Side-chain changes in an antibody Fv against DNA polymerase subunit beta

The starting design was an antibody Fv modelled against a helical surface and neighboring loops of DNA polymerase subunit beta from the TACK group. All structures and binding outcomes here were computed predictions, not assay measurements.

Target, possibly one domain of the protein: MLKEWRAWVSRIARVVGELVPSPEVYVIGSVVRGDYVGGNDVDILIVSKHVPEDLRGRGVVKALIEERANLPYYHPFEIHVLRPEEVEYYIRRAGSAVIRVK

Starting design: VH: QVQLVQSGAEVKKPGASVKVSCKASGYTFTRSGIHWVRQAPGQGLEWMGYINPNSGDTKYAQNFQDRVTMTRDTSISTAYMELSRLRSDDTAVYYCAREGYRVGPGFLDYWGQGTTVTVSS VL: DIVMSQSPSSLSASVGDRVTITCKSSQSLTQYYGGLHALAWYQQKPGKSPKLLIYWGFLRASGVPDRFSGSGSGTDFTLTISSLQPEDFATYYCQQSYSGITFGQGTKLEIK

A model of the two together, with the target as the first chain:
């Protein structure tokens, strides 16, 4: 999966467009910098002002993304469903290693 | 290969109880809720309740609240539904059904084959 | 309890026809945002268990042909079969999961 992470991210982004209104999709962390090979998680931010504010609602959205993208039970993608005001925390922690996909 | 295999047909007299089993395979039993739905002859589907197999927590439909008990045995991946004080209008096919892991609460993606329960004098 | 009303109760159609079945709920089924409704459609053939067709109002379950589609919002929902096939002879049920679970009374589809 990690060797083909761009293809999986593209599939995830397409699924997000189906499920979430006005979405932005970002990939962050070590995979963006090319610092690691194998064994690393890929952090994906799904950003929209329309996502639920509560954790249960976000859990539903995350699970639907995983189902519609046909992700296996164990996979390296850490999917974060966020509102726009929450994005800065993730980007600040990741530094400049950020790619916008959608 | 998700499968839900139910126990065999039952014939009961009014006032008795029935206990139907539902053995799950092909997935992690504790991750998905098990629902029970019945269908009287020539009639539609009627939800009875569900059990969370991990916690054992249950929720029953209001008109079954005082007569139904749902349990499970996680060591054999099996859910049970017991209906007491049977009446002739409890004659139906009883289904167990799985709440899909990533599908969402209350959406039933796999169903057992059904268990016919006949209540007659 | 949320009441689910289907129409029609039965219908006959020919292979190749476009078929629509409607379902109305006694209250809104919108759960999180305008795109997700706590509404499913099931197909049941005689002597068989029900099969999930559509969930969250519009998402097709795995293995369901793309001639089946779900639409609608709020209290009004539609199942559409765009080109009826002989194997589509069945009874169709809508179901809400917003608060508890209730099913519509069913729509029997007969092929001419």
């Amino acid at each position: 999966m990690l060797k083909e992470w761009r293809a999986w991210v593209s599939r995830i982004a397409r699924v997000v467009g189906e499920l979430v209104p006005s979405p932005e999709v970002y990939v962050i962390g070590s995979v963006v910098r090319g610092d690691y090979v194998g064994g690393n998680d890929v952090d994906i931010l799904i950003v929209s002002k329309h996502v639920p504010e509560d954790l249960r609602g976000r859990g539903v959205v995350k699970a639907l993304i995983e189902e519609r993208a046909n992700l296996p039970y164990y996979h390296p993608f850490e999917i974060h469903v966020l509102r726009p005001e929450e994005v800065e925390y993730y980007i600040r922690r990741a530094g400049s290693a950020v790619i916008r996909v959608k | 290969q998700v499968q839900l295999v139910q126990s065999g047909a039952e014939v009961k007299k009014p006032g008795a109880s029935v206990k139907v089993s539902c053995k799950a395979s092909g997935y992690t039993f504790t991750r998905s809720g098990i629902h029970w739905v019945r269908q009287a002859p020539g009639q539609g589907l009627e939800w009875m309740g569900y059990i969370n197999p991990n916690s054992g927590d249950t929720k029953y439909a209001q008109n079954f609240q005082d007569r139904v008990t749902m349990t499970r045995d996680t060591s054999i991946s099996t859910a049970y539904m017991e209906l007491s004080r049977l009446r002739s209008d409890d004659t139906a096919v009883y289904y167990c059904a799985r709440e899909g892991y990533r599908v969402g609460p209350g959406f039933l993606d796999y169903w057992g084959q059904g268990t016919t329960v006949t209540v007659s004098s | 309890d949320i009441v689910m009303s289907q129409s029609p109760s039965s219908l006959s159609a020919s292979v190749g026809d476009r078929v629509t079945i409607t379902c109305k709920s006694s209250q809104s089924l919108t759960q999180y945002y305008g795109g997700l409704h706590a509404l499913a459609w099931y197909q049941q053939k005689p002597g068989k268990s029900p099969k999930l067709l559509i969930y969250w109002g519009f998402l097709r379950a795995s293995g369901v042909p793309d001639r089946f589609s779900g639409s609608g919002s709020g209290t009004d929902f539609t199942l559409t079969i765009s080109s009826l096939q002989p194997e589509d002879f069945a009874t169709y049920y809508c179901q809400q999961s917003y608060s508890g679970i209730t099913f519509g009374q069913g729509t029997k589809l007969e092929i001419k």

HC and LC mark the binder's heavy and light chains, each numbered sequentially. In CDR-H3, HC Arg102 lay against target Ala63, Glu66 and Glu67, formed a salt bridge with Glu66, and hydrogen bonded to the backbone of target Leu71 and Pro72. HC Tyr101 and HC Arg31 both leaned on target Tyr73, the arginine adding a hydrogen bond.

In CDR-L1, LC Tyr32 covered target Pro52, Gly57 and Val60, while LC Tyr33 met target Pro21, Pro52 and the Leu19 backbone. LC Leu36, Trp56 and Leu59 spread over a hydrophobic patch formed by target Leu19, Val60 and Leu64. Target Arg68 hydrogen bonded with LC Tyr55 and the backbone of LC Arg60. This was the initial working design, and each mutation was judged against the working design of the moment.

Per the model, HC Arg102Met lowered affinity sharply. Methionine is long and flexible, but it cannot supply arginine's salt bridge to target Glu66 or its hydrogen bonds to the target backbone. The variant had no reliable pose, so blaming those losses is an inference from the earlier structure.

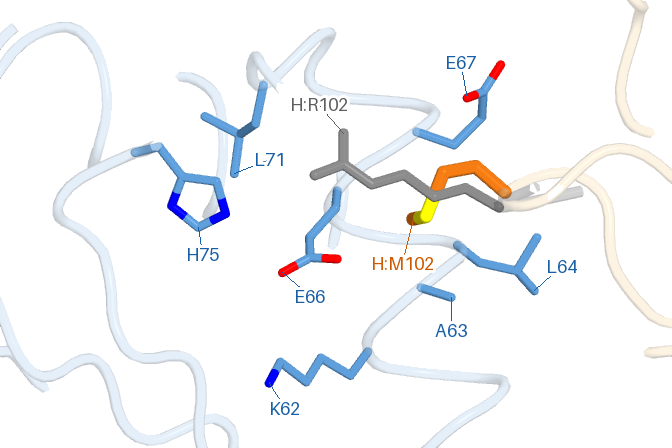
HC Arg102Met overlaid on the earlier pose near target Glu66 and Leu71, with the old side chain gray, the new one orange and target residues blue. Dashes in these pictures mark polar contacts in a single prediction; the description keeps to bonds found in a majority of the models.

Checked in silico, LC Leu36Asn looked like a major downgrade. The leucine had rested on target Leu64, and the variant could not be placed with confidence. Asparagine is similar in size, but its amide probably made a poor partner for a hydrocarbon surface offering no hydrogen bonds.

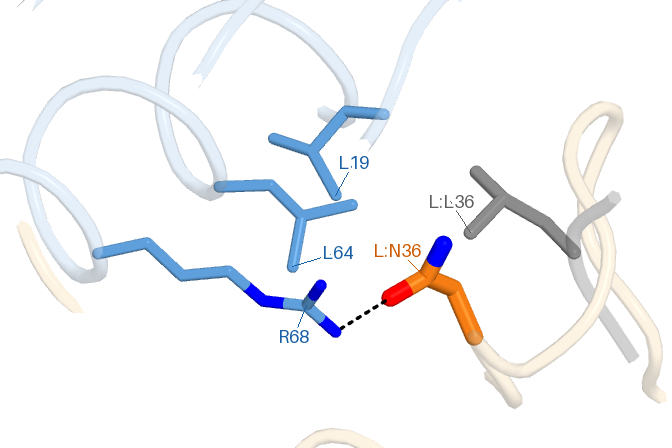
LC Leu36Asn beside target Leu19, Leu64 and Arg68.

HC Arg102Phe was flagged with a large drop in predicted affinity. A phenyl ring is flat like arginine's guanidinium group, but offers neither charge for target Glu66 nor donors for backbone carbonyls. No dependable pose emerged, and flatness and bulk apparently were not enough.

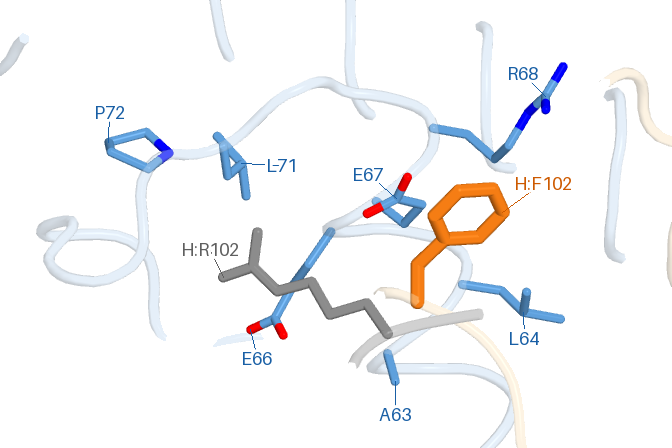
HC Arg102Phe overlaid on the earlier pose near target Ala63, Glu66 and Glu67.

Relative to the working design, HC Arg102Tyr made a far poorer predicted binder. Its placement was uncertain too. Tyrosine does carry a hydrogen bond donor, but a neutral hydroxyl on a rigid ring presumably could not serve target Glu66, Leu71 and Pro72 together as arginine had.

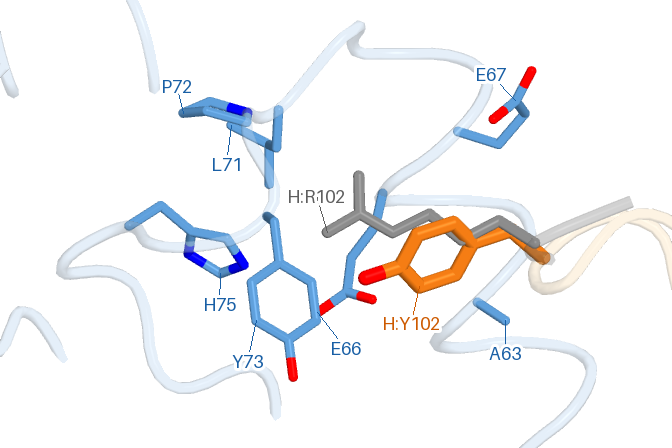
HC Arg102Tyr overlaid on the earlier pose near target Glu66, Leu71 and Pro72.

With HC Val103Pro, the complex was predicted to form much less readily. The valine had only grazed target Leu64 and Glu67, and the variant gave no trustworthy pose, so contacts did not explain the drop. Proline restricts the backbone and removes its amide hydrogen, which may have distorted the loop next to HC Arg102.

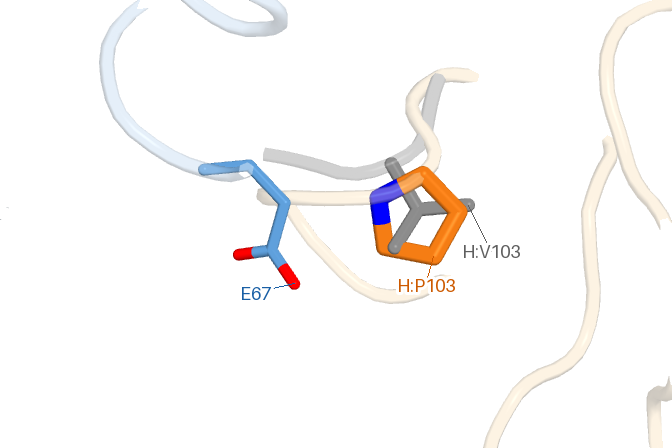
HC Val103Pro overlaid on the earlier pose near target Glu67.

With HC Tyr101Val built in, the Fv was expected to be a looser partner, though the loss was less severe than the preceding ones. The tyrosine had packed against target Tyr73. The new arrangement was unresolved, but a short, branched valine probably lacked the reach and broad face of the ring.

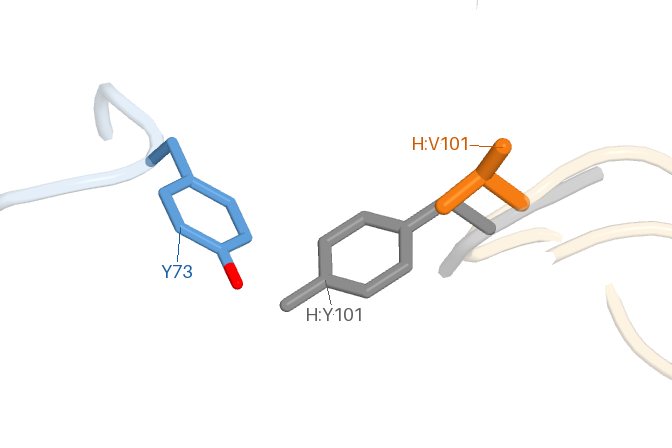
HC Tyr101Val beside target Tyr73.

According to the model, HC Tyr101Lys greatly reduced affinity. No convincing pose replaced the ring contact with target Tyr73. Lysine has the length that valine lacks, so the two results together suggested a preference for aromatic surface, with a flexible, charged chain the poorer substitute.

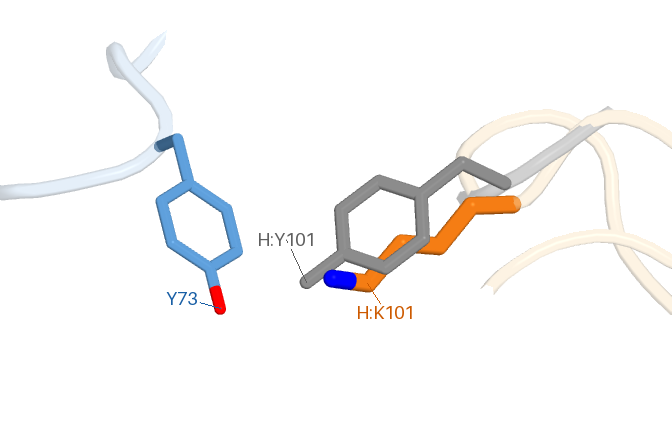
HC Tyr101Lys overlaid on the earlier pose near target Tyr73.

In silico, HC Arg102Lys came out as a steep downgrade. The positive charge was retained, yet the model could not settle on a binding mode. Since methionine, phenylalanine and tyrosine had also failed, the likely requirement was the guanidinium itself, whose spread of donors can engage target Glu66 and the nearby backbone at once.

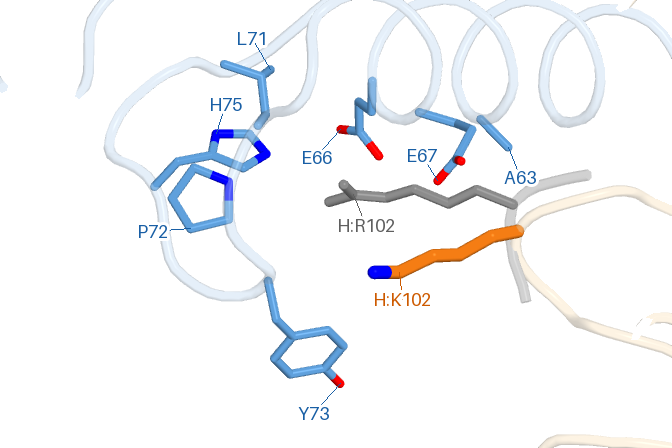
HC Arg102Lys beside target Glu66, Leu71 and Pro72.

LC Tyr33Leu registered a large rise in predicted affinity. The tyrosine had hydrogen bonded to the target Leu19 backbone and lain against Pro21 and Pro52. Leucine instead packed against target Val20 and Val61, and elsewhere HC Pro105 gained contact with target Val60. A compact aliphatic side chain probably fitted those valines well enough to outweigh the lost hydrogen bond. This became the working design.

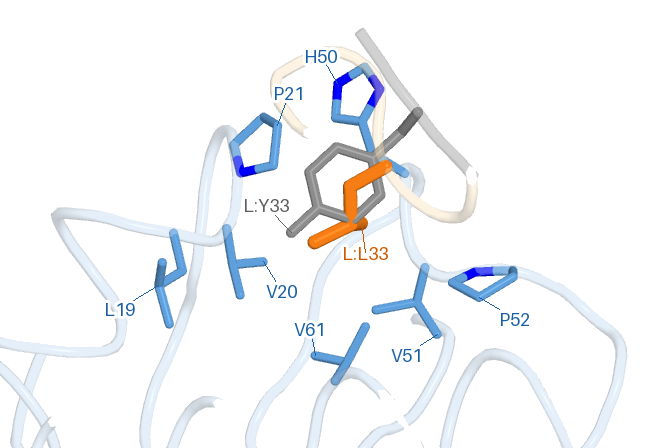
LC Tyr33Leu among target Leu19, Val20, Pro21, Pro52 and Val61.

Against that new working design, LC Tyr32Ile made a much poorer binder in the prediction. The tyrosine had been lying over target Gly57 and Val60, whereas the variant had no clear placement. Glycine leaves a shallow spot on a helix that a flat ring can cover, and branched isoleucine probably matched it badly.

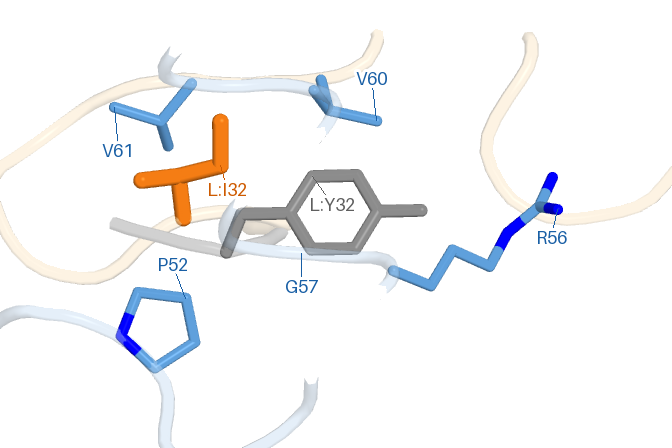
LC Tyr32Ile overlaid on the earlier pose near target Gly57 and Val60.

After LC Tyr32Asn, the modelled complex formed far less readily. Its geometry was again unreliable, but small, polar asparagine would be unlikely to cover target Gly57 and Val60. With both a hydrophobic and a polar replacement failing, the ring's shape seemed to matter.

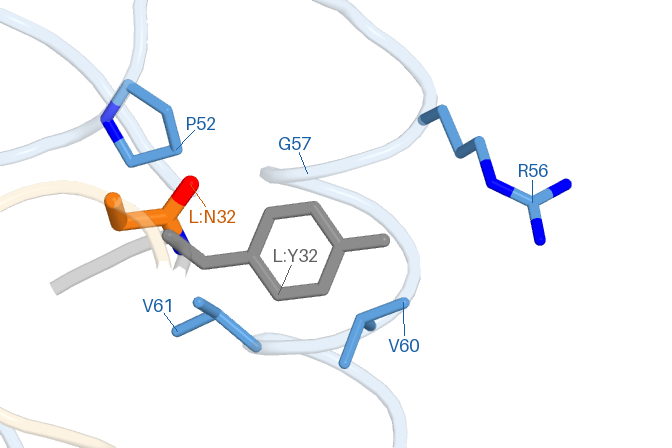
LC Tyr32Asn overlaid on the earlier pose near target Gly57 and Val60.

An Fv carrying LC Tyr55Glu was predicted to be a much looser partner. This framework tyrosine had hydrogen bonded to target Arg68. Glutamate might seem a natural match for arginine, but no credible pose supported that pairing. It is shorter than tyrosine, and nearby target Glu67 may have repelled it.

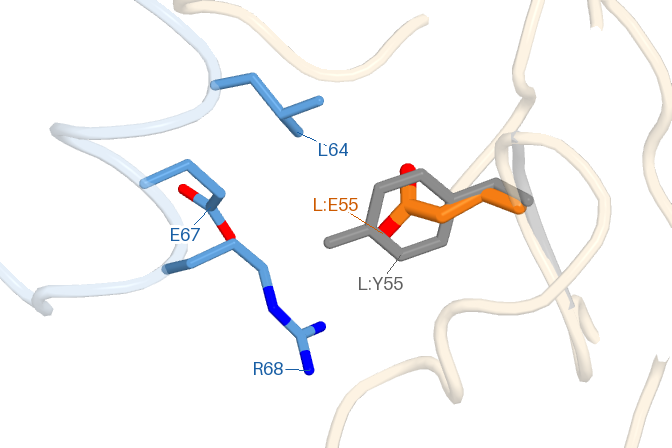
LC Tyr55Glu overlaid on the earlier pose near target Glu67 and Arg68.

Per the model, HC Pro105Lys cut affinity heavily. The proline had sat against target Val60, and the lysine variant could not be positioned reliably. The mutation probably loosened CDR-H3 while bringing a positive charge close to that valine and to target Arg56.

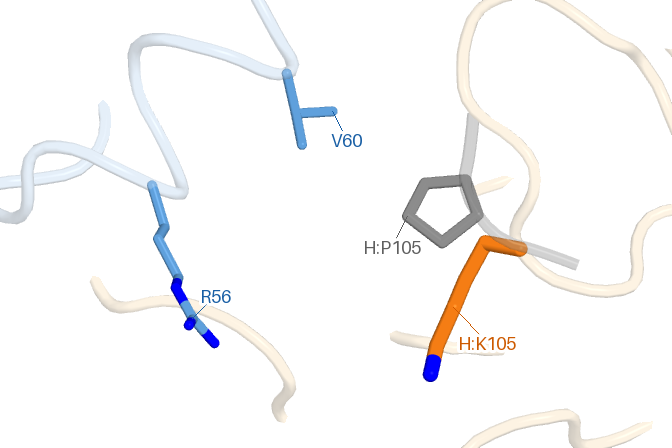
HC Pro105Lys beside target Arg56 and Val60.

Checked computationally, LC Gly100Ser looked like a wash. Neither residue at this CDR-L3 position kept a lasting contact with the target, so the added hydroxyl presumably had little to act on. The mutation was not carried forward.

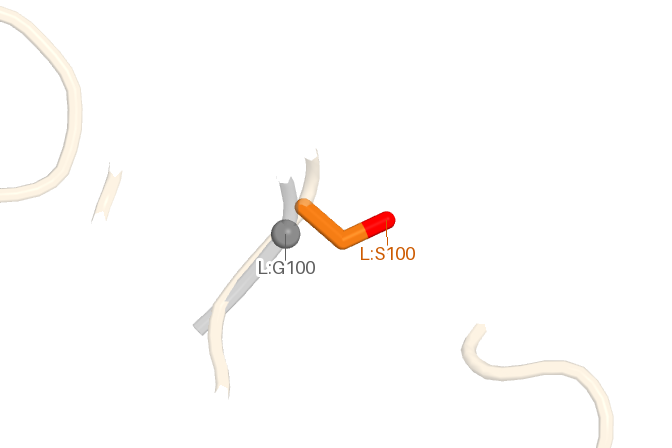
LC Gly100Ser, with no target residue close enough to be drawn.

For HC Val103Met, predicted affinity went up. By this stage the valine was packing against target Glu67, and methionine did the same, while LC Tyr55 gained a hydrogen bond to that glutamate. The longer, flexible side chain may have helped its neighbors settle without constraining the backbone as proline would. It joined LC Tyr33Leu in the working design.

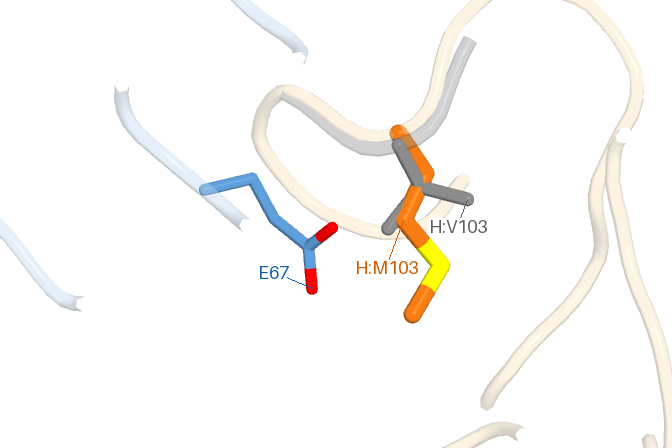
HC Val103Met beside target Glu67.

Compared with that design, LC Gly35Asn made a better predicted binder. Glycine had made no persistent target contact, whereas asparagine hydrogen bonded to the backbone of target Leu19. LC Tyr55 also gained packing against target Glu67. A short amide suits an exposed backbone group, and the added bond plausibly explained the gain. This mutation was kept too.

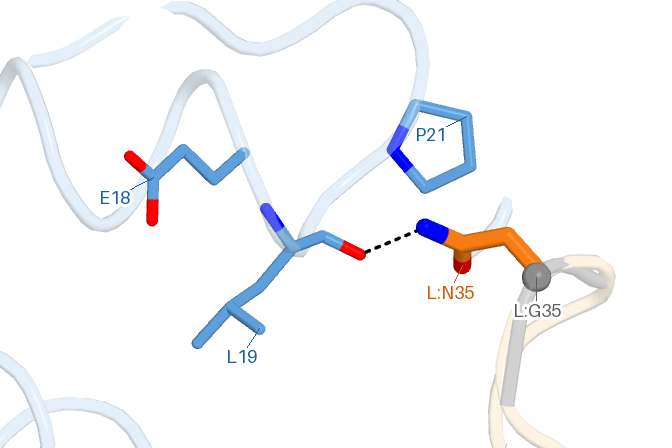
LC Gly35Asn beside target Glu18, Leu19 and Pro21.

With LC Leu36Arg, the complex was computed to form far less readily. Leucine's contact with target Leu64 gave way to an uncertain pose. As with asparagine earlier, a polar group probably suited this hydrophobic patch poorly, and arginine added bulk as well.

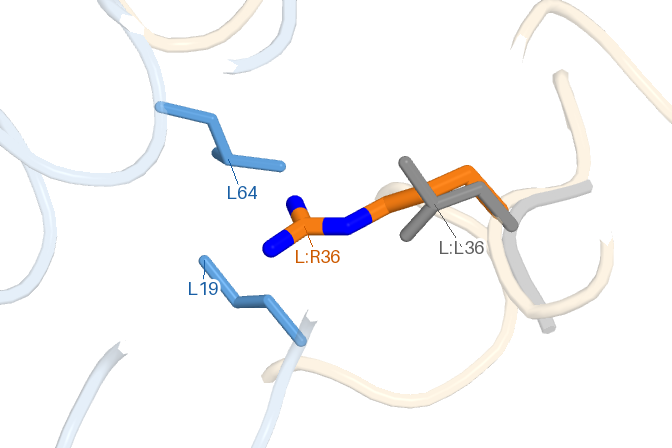
LC Leu36Arg overlaid on the earlier pose near target Leu19 and Leu64.

The best design overall combined HC Val103Met with LC Tyr33Leu/Gly35Asn. It was predicted to bind far better than the start, and its interface was modelled with confidence.

Final design: VH: QVQLVQSGAEVKKPGASVKVSCKASGYTFTRSGIHWVRQAPGQGLEWMGYINPNSGDTKYAQNFQDRVTMTRDTSISTAYMELSRLRSDDTAVYYCAREGYRMGPGFLDYWGQGTTVTVSS VL: DIVMSQSPSSLSASVGDRVTITCKSSQSLTQYLGNLHALAWYQQKPGKSPKLLIYWGFLRASGVPDRFSGSGSGTDFTLTISSLQPEDFATYYCQQSYSGITFGQGTKLEIK

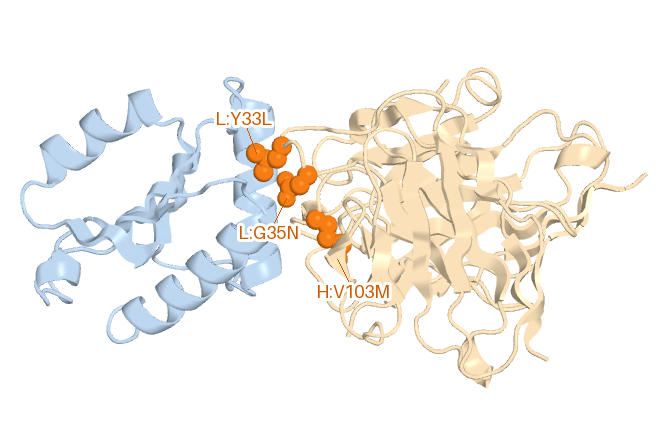
The whole final complex, with the target pale blue, the binder pale orange and side chains that differ from the start as orange spheres.

The predictions favored a binder with arginine at HC 102, linking target Glu66 to the Leu71 and Pro72 backbone, and tyrosines at HC 101 against target Tyr73, at LC 32 over target Gly57 and Val60, and at LC 55 beside target Glu67 and Arg68. The hydrophobic surface was best served by leucine at LC 33 against target Val20, Pro21 and Val61, leucine at LC 36 on target Leu64, and proline at HC 105. LC Trp56 and Leu59 also covered that surface but were never varied. Methionine at HC 103 against target Glu67 and asparagine at LC 35, reaching the target Leu19 backbone, each added predicted affinity.

The predictions argued against replacing HC Arg102, even with lysine, trading away the rings at HC 101 or LC 32, putting polar or charged side chains on the hydrophobic patch, placing glutamate at LC 55, or introducing proline at HC 103.